Redesigning a nanobody against a MerR family regulator

The target is a MerR family transcriptional regulator from Paracoccaceae.

Target sequence: MTEYFTESQTIAAVIGLSKARLAAFLNADLITSTPSVQGATFRPVDLSRLALLCDLADNFDLDGDALGVVIGLIDQLHTARFHLFAMAEAIEAEPPDLRQRVGARFVGILAV

Starting nanobody, numbered sequentially along its chain: EVQLVESGGGLVQAGGSLRLSCVASGIRLEFFLNAWYRQPPGNERDWVATIDDYTTVYADSVKGRFTVSRDNAKNTLYLQMNSLEPEDTATYYCWDDDDDIWGQGTLVTVSS

Computed backbone of the complex, before any changes:
Amino acid sequence: MTEYFTESQTIAAVIGLSKARLAAFLNADLITSTPSVQGATFRPVDLSRLALLCDLADNFDLDGDALGVVIGLIDQLHTARFHLFAMAEAIEAEPPDLRQRVGARFVGILAV
Amino acid sequence: EVQLVESGGGLVQAGGSLRLSCVASGIRLEFFLNAWYRQPPGNERDWVATIDDYTTVYADSVKGRFTVSRDNAKNTLYLQMNSLEPEDTATYYCWDDDDDIWGQGTLVTVSS
Repeated sequence: MTEYFTESQTIAAVIGLSKARLAAFLNADLITSTPSVQGATFRPVDLSRLALLCDLADNFDLDGDALGVVIGLIDQLHTARFHLFAMAEAIEAEPPDLRQRVGARFVGILAV
Repeated sequence: EVQLVESGGGLVQAGGSLRLSCVASGIRLEFFLNAWYRQPPGNERDWVATIDDYTTVYADSVKGRFTVSRDNAKNTLYLQMNSLEPEDTATYYCWDDDDDIWGQGTLVTVSS
């Protein structure tokens, strides 16, 4: 069950978030709301995203363009890490001799 | 097969502490958003806290008393509950955003 939060609930839950700041993030396409009959709503993942945006803006004094670059890099890093995990899981499902050969090749590539 | 298994619930006196654990198998928690929810007796399931790699977010009712964390090496989500109140009595569920996966729940009873 995915819970949705109203704009006011979201602002209350996220340290450093204001109505003005949320509007700025929405306008910069840094966050996307979910429409409802009661207005814009936000999922748990959106609360986490907003918390990260506020943290970055406050700790590093980043403007909207810089925030977009950093968030994009974080997203790319997350995707890369997940793909590496998926590859490792696929290899782990193989017999030990294949795992050992792949591991040896991986180490050899890194030494170049 | 993906499973989430909660443990650590029990009976505790008001003012006491408990630490809940949620062990995942078949999925790596570190790549997804995780949360704790609770269902007080006779009531709807309420959101408690959300965690990902970057942020934690808490419901107002538990801020300062509860801490969510995860140990990626053990593939385990934790909820440290301090200064427990009778109103915290509920079945606590862990949740993973990938495929909207829930655990079976662990009962926490806080006596006055």

All structures and binding changes here are predicted by a computer model rather than measured.

1. What happens when the binder's CDR3 takes the substitution Asp98 to His, at a position with no lasting contact with the target? The modelled interaction gets stronger, and this mutant becomes the baseline, the design that is carried forward for comparison. His98 finds no steady partner either, and binder Glu30 loses its salt bridge to target Arg81, so the contacts do not explain the gain.

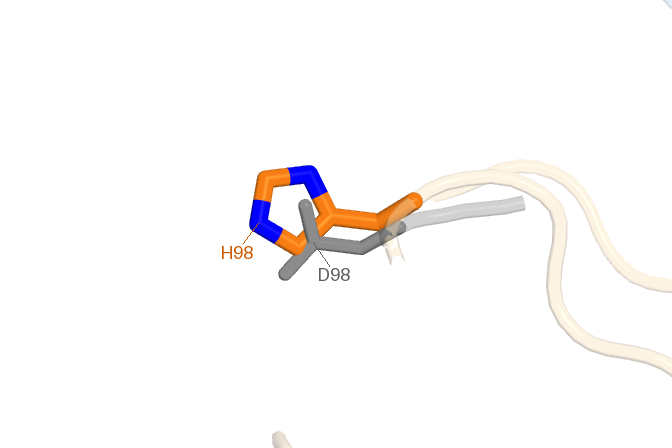
Asp98 to His, with the old side chain gray and the new one orange; target residues, blue in close-ups, are too distant to be drawn here. The close-ups each come from a single predicted structure, whose polar contacts are dashed; the text follows the consensus of the predictions, so the two can differ.

2. In CDR2, binder Tyr54 rests against target Leu52 and Ile74, while binder Tyr58 only grazes target Ala13. What follows from Tyr54 to Thr together with Tyr58 to Ile? The modelled interaction becomes much weaker, and the mutant cannot be placed reliably on the target. Threonine may be too short to cover the two hydrophobic residues, though either substitution could be responsible.

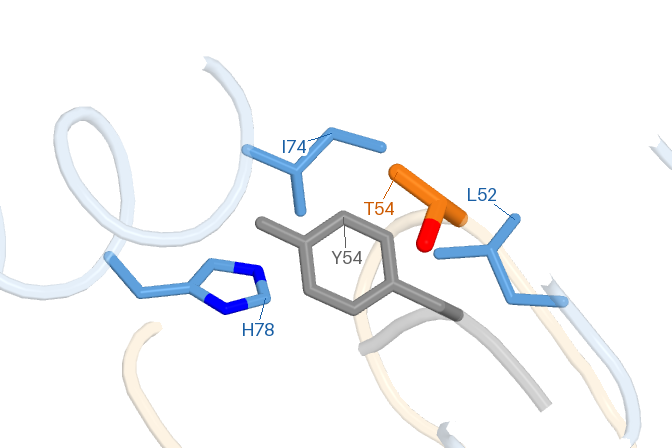
Tyr54 to Thr, beside target Leu52, Ile74 and His78.

3. Binder Phe31, in CDR1, lies against Arg81, Phe82 and Phe85 on a target helix, and its backbone hydrogen-bonds to target His78. How does Phe31 to Val fare? It greatly weakens the modelled interaction, leaving no dependable binding geometry. Valine is still hydrophobic, but probably cannot span this largely aromatic patch as a ring does.

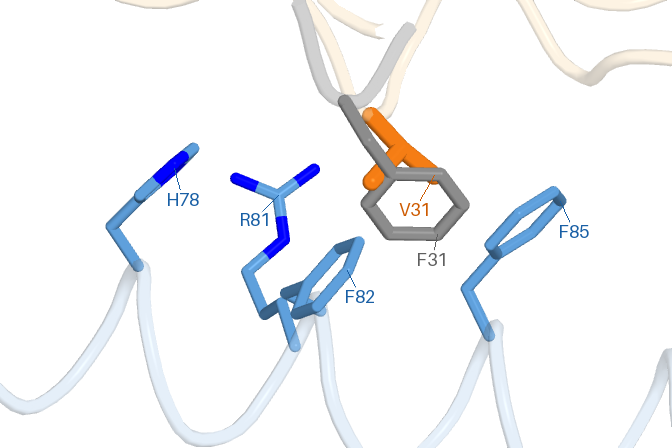
Phe31 to Val, with target His78, Arg81, Phe82 and Phe85.

4. What about Phe31 to Tyr, which adds a hydroxyl to the ring that meets target Arg81, Phe82 and Phe85? Again the modelled interaction is far weaker than the baseline's, and the arrangement of the complex is uncertain. The hydroxyl may lack room, or may be buried without a hydrogen-bond partner.

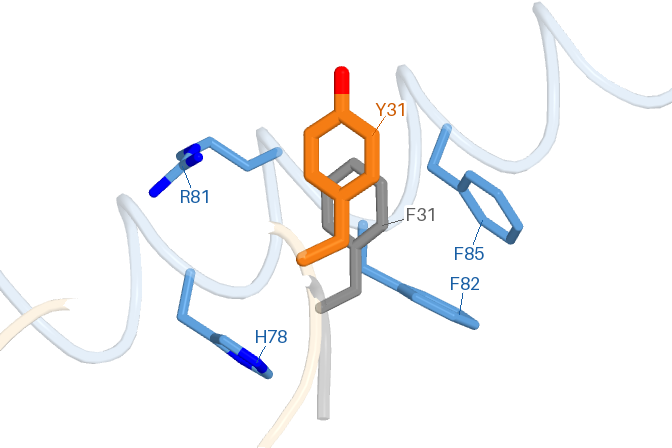
Phe31 to Tyr, with target His78, Arg81, Phe82 and Phe85.

5. Binder Val57, in CDR2, sits against target Ala13 and Leu47. What does Val57 to Thr do? The modelled interaction weakens sharply, and no trustworthy placement emerges. Threonine has nearly the shape of valine, with a hydroxyl in place of a methyl, which suggests that this site needs a nonpolar surface.

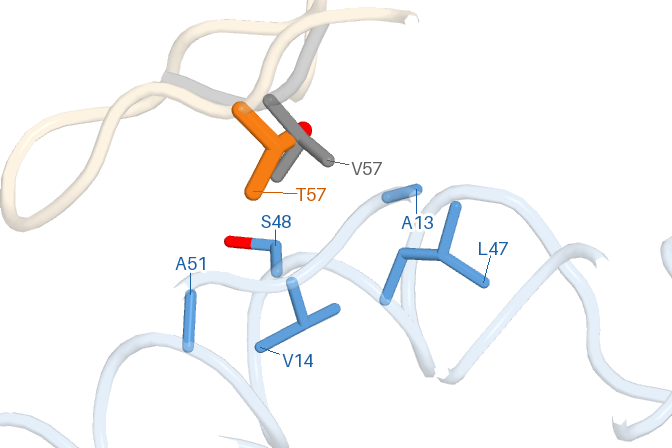
Val57 to Thr, among target Ala13, Val14, Leu47, Ser48 and Ala51.

6. How does Tyr54 to Gln, made alone, affect a binder whose tyrosine covers target Leu52 and Ile74? The result is a much weaker modelled interaction, with no settled way of docking. Glutamine has length, but its flexible chain and polar amide are probably a poor substitute for a flat ring against hydrophobic side chains.

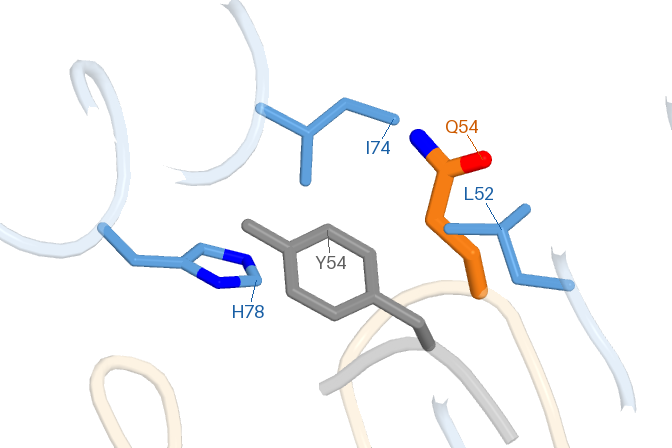
Tyr54 to Gln, near target Leu52, Ile74 and His78.

7. Binder Arg28, in CDR1, leans on target Phe85, and binder Asp97, in CDR3, brushes target Val45. What comes of pairing Arg28 to Gly with Asp97 to Phe? The modelled interaction gets far weaker, and the complex is too uncertain to read contacts from. Glycine removes a contacting side chain and phenylalanine adds bulk, but this mutant cannot separate their effects.

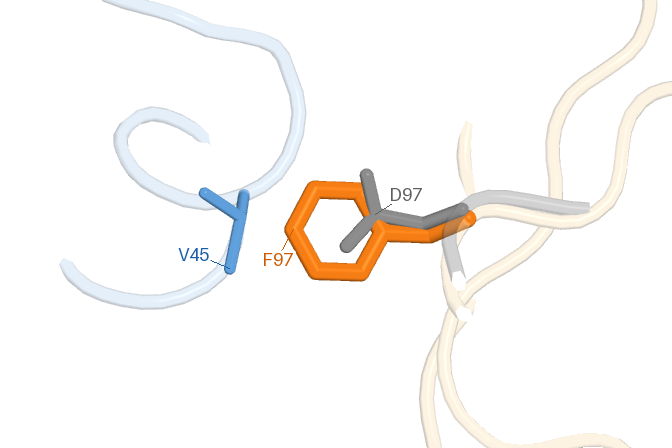
Asp97 to Phe near target Val45, with the mutant overlaid on the earlier design's pose.

8. In the baseline, binder Asp100 of CDR3 just reaches target Met1. Which way does Asp100 to Phe move the modelled interaction? It becomes much weaker, and the binder's position is left unresolved. One possible reason is that a charged side chain suits the surroundings of the target's N-terminus better than a large hydrophobic one, but so light a contact explains little.

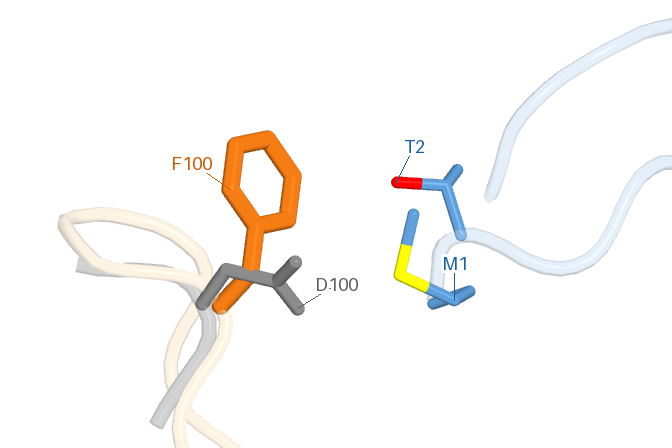
Asp100 to Phe near target Met1 and Thr2, superimposed on the earlier design's pose.

9. Suppose the binder takes Tyr54 to Val, where the ring meets target Leu52 and Ile74, along with Tyr58 to Leu, where it skims target Ala13. What is the effect? A large weakening of the modelled interaction follows, without a reliable structure for the complex. Hydrophobic character alone may be insufficient at position 54, although the substitution at 58 could also contribute.

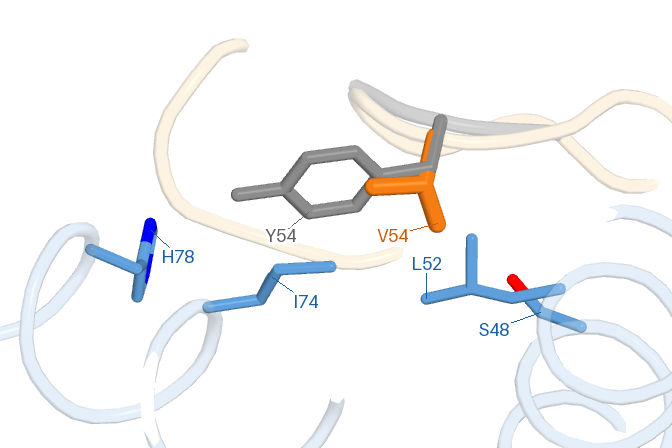
Tyr54 to Val, laid over the earlier design's pose, with target Ser48, Leu52, Ile74 and His78.

10. Binder Thr55, in CDR2, hydrogen-bonds to both the backbone and side chain of target Ser48 and presses against target Ala51 and Leu52. What does Thr55 to Ala bring? The modelled interaction gets much stronger, and this mutant, which retains His98, is the new baseline. Ala55 makes only light contact with target Ser48 and Ala51, so added contacts are not the explanation. Perhaps threonine crowds the helix, or its hydrogen bonds do not repay the cost of taking its hydroxyl out of water.

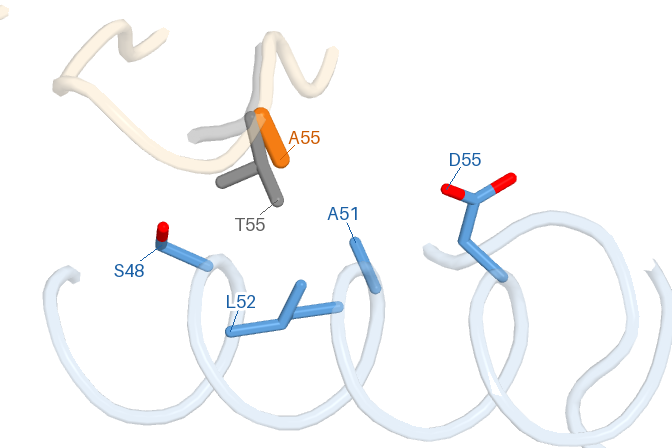
Binder Thr55 to Ala, facing target Ser48, Ala51, Leu52 and Asp55.

11. In this baseline, binder Arg28 still touches target Phe85, and binder Phe31 meets target Arg81, Phe82 and Phe85. How do Arg28 to Gly and Phe31 to Tyr do together? They make the modelled interaction far weaker. Gly28 hardly reaches target Phe85, which is also the only partner Tyr31 keeps. Binder Phe32 now meets target Phe85 and binder His98 meets target Phe82, apparently without compensating. Tyr31 is a plausible cause, given mutant 4, but Gly28 may add to the loss.

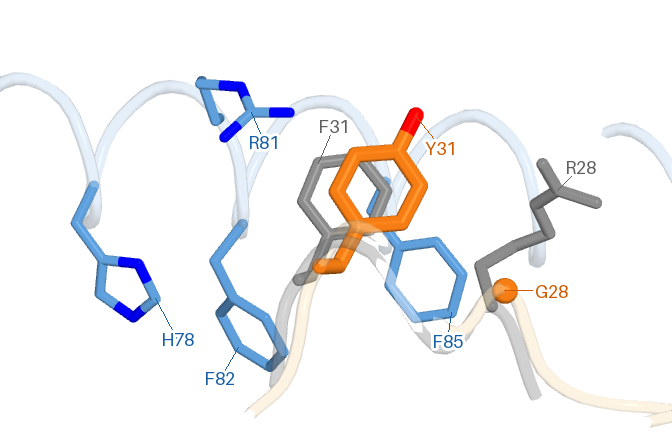
Phe31 to Tyr and Arg28 to Gly, with target His78, Arg81, Phe82 and Phe85.

12. With Ala55 now next to it, binder Tyr54 continues to lie on target Leu52 and Ile74. What does Tyr54 to Gln do in this setting? The modelled interaction is once more much weaker, with no convincing docked arrangement. The apparent need for the ring persists whether its neighbour is threonine or alanine.

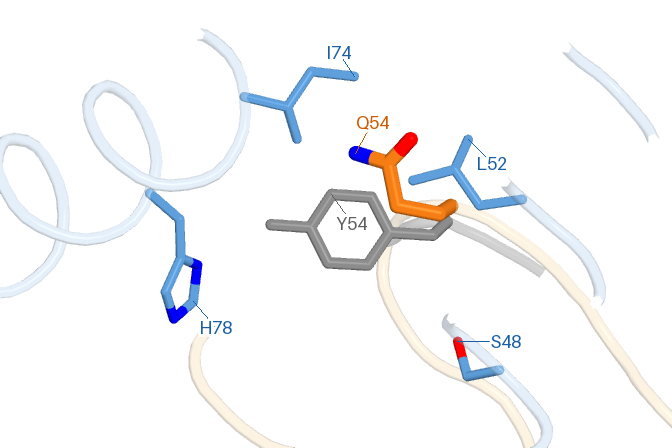
Tyr54 to Gln, overlaid on the earlier design's pose, with target Ser48, Leu52, Ile74 and His78.

13. And what of Tyr54 to Ser, which puts a small hydroxyl-bearing residue where tyrosine contacts target Leu52 and Ile74? This mutant also has a far weaker modelled interaction and cannot be positioned with confidence. Tyrosine's contribution therefore seems to depend on its size and aromatic surface, which a hydroxyl alone cannot supply.

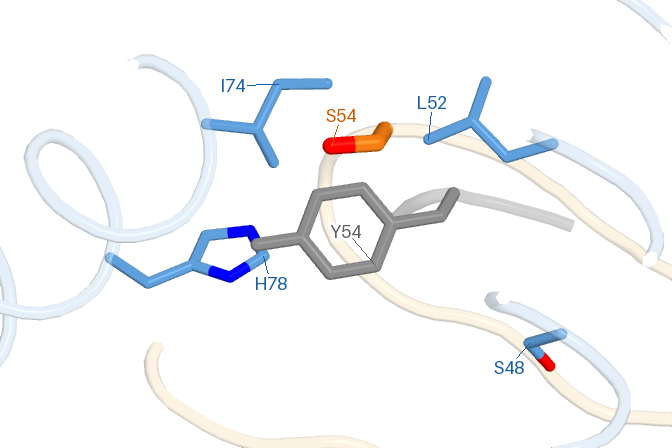
Tyr54 to Ser, beside target Ser48, Leu52, Ile74 and His78.

14. Binder Asp97 makes glancing contact with target Thr2 and Val45. How does the complex respond to Asp97 to Trp? The modelled interaction weakens greatly, and no clear binding mode remains. Together with mutant 7, this suggests that a bulky ring fits poorly here or that the aspartate helps CDR3 hold its shape.

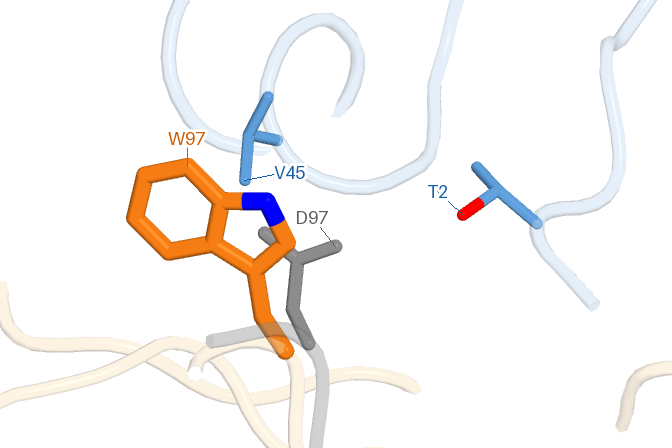
Asp97 to Trp near target Thr2 and Val45, superimposed on the earlier design's pose.

15. Binder Arg28 lies along target Phe85, while binder Thr50, in CDR2, scarcely reaches target Pro44. What results from Arg28 to Ile plus Thr50 to Leu? The modelled interaction grows stronger, and both substitutions join the baseline. Ile28 keeps the Phe85 contact, and Leu50 settles against target Pro44 and Leu47, while binder Trp47 loses contact with that leucine. Binder Asp53 trades its salt bridge with target Arg81 for a hydrogen bond to target His78, against which binder Phe31 and Tyr54 now rest. Fuller hydrophobic packing may explain the gain, but neither substitution can be credited alone.

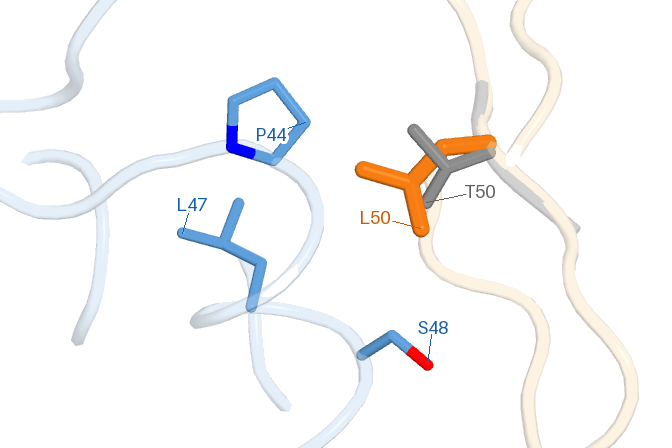
Thr50 to Leu, with target Pro44, Leu47 and Ser48.

16. Binder Phe31 now contacts target His78, Arg81, Phe82 and Phe85, and its backbone hydrogen-bonds to that histidine. What does Phe31 to Val do on this baseline? The modelled interaction gets weaker, so phenylalanine stays. Val31 retains Arg81 and Phe85 but loses His78 and Phe82. Binder Asp53 switches from target His78 back to Arg81, and binder His98 picks up target Phe82. The loss is smaller than in mutant 3, perhaps because the rest of the interface now gives more support.

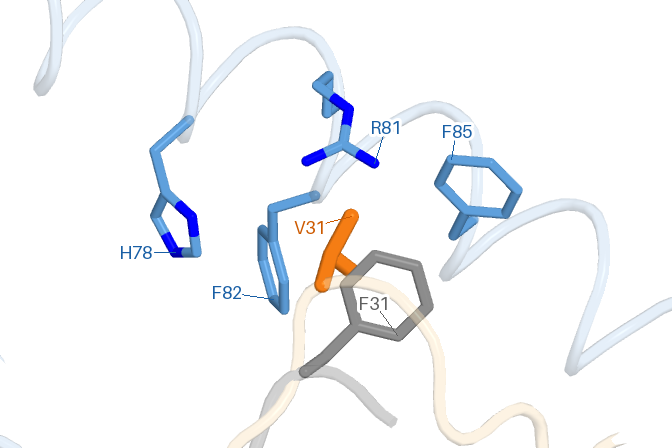
Phe31 to Val, facing target His78, Arg81, Phe82 and Phe85.

The best design overall is mutant 15, which carries Arg28 to Ile, Thr50 to Leu, Thr55 to Ala and Asp98 to His. Its modelled interaction is much stronger than the starting design's, and its interface is predicted with confidence.

Final sequence: EVQLVESGGGLVQAGGSLRLSCVASGIILEFFLNAWYRQPPGNERDWVALIDDYATVYADSVKGRFTVSRDNAKNTLYLQMNSLEPEDTATYYCWDDHDDIWGQGTLVTVSS

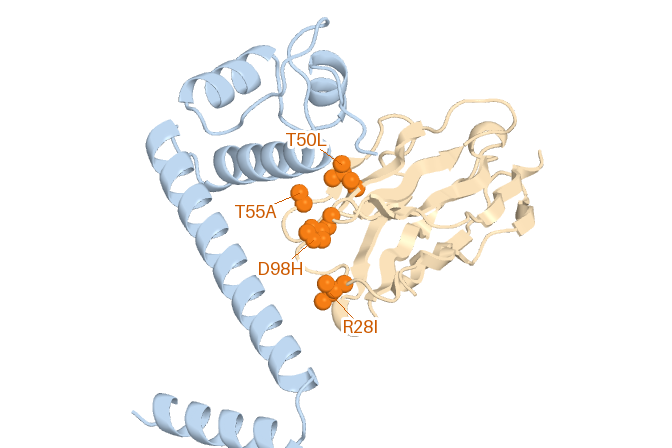
The whole final complex, with the target pale blue, the binder pale orange and the side chains that differ from the start as orange spheres.

Against this target, the predictions favor a binder with two aromatic anchors: Phe31 on target His78, Arg81, Phe82 and Phe85, and Tyr54 on target Leu52, Ile74 and His78. They also favor nonpolar Val57 against target Ala13 and Leu47, and a small alanine at binder position 55 beside target Ser48, even at the cost of hydrogen bonds. The binder's hydrophobic Ile28 and Leu50 are supported as a pair, the first on target Phe85 and the second on target Pro44 and Leu47. Binder His98 is favored for reasons the contacts do not reveal.

On the binder, the predictions argue against shrinking Phe31 or giving it a hydroxyl, replacing Tyr54 with a smaller nonaromatic residue, making position 57 polar, and putting large aromatics in place of Asp97 or Asp100. Gly28 and the replacements of Tyr58 appear only in double mutants with weaker predicted binding, so their individual effects remain unknown.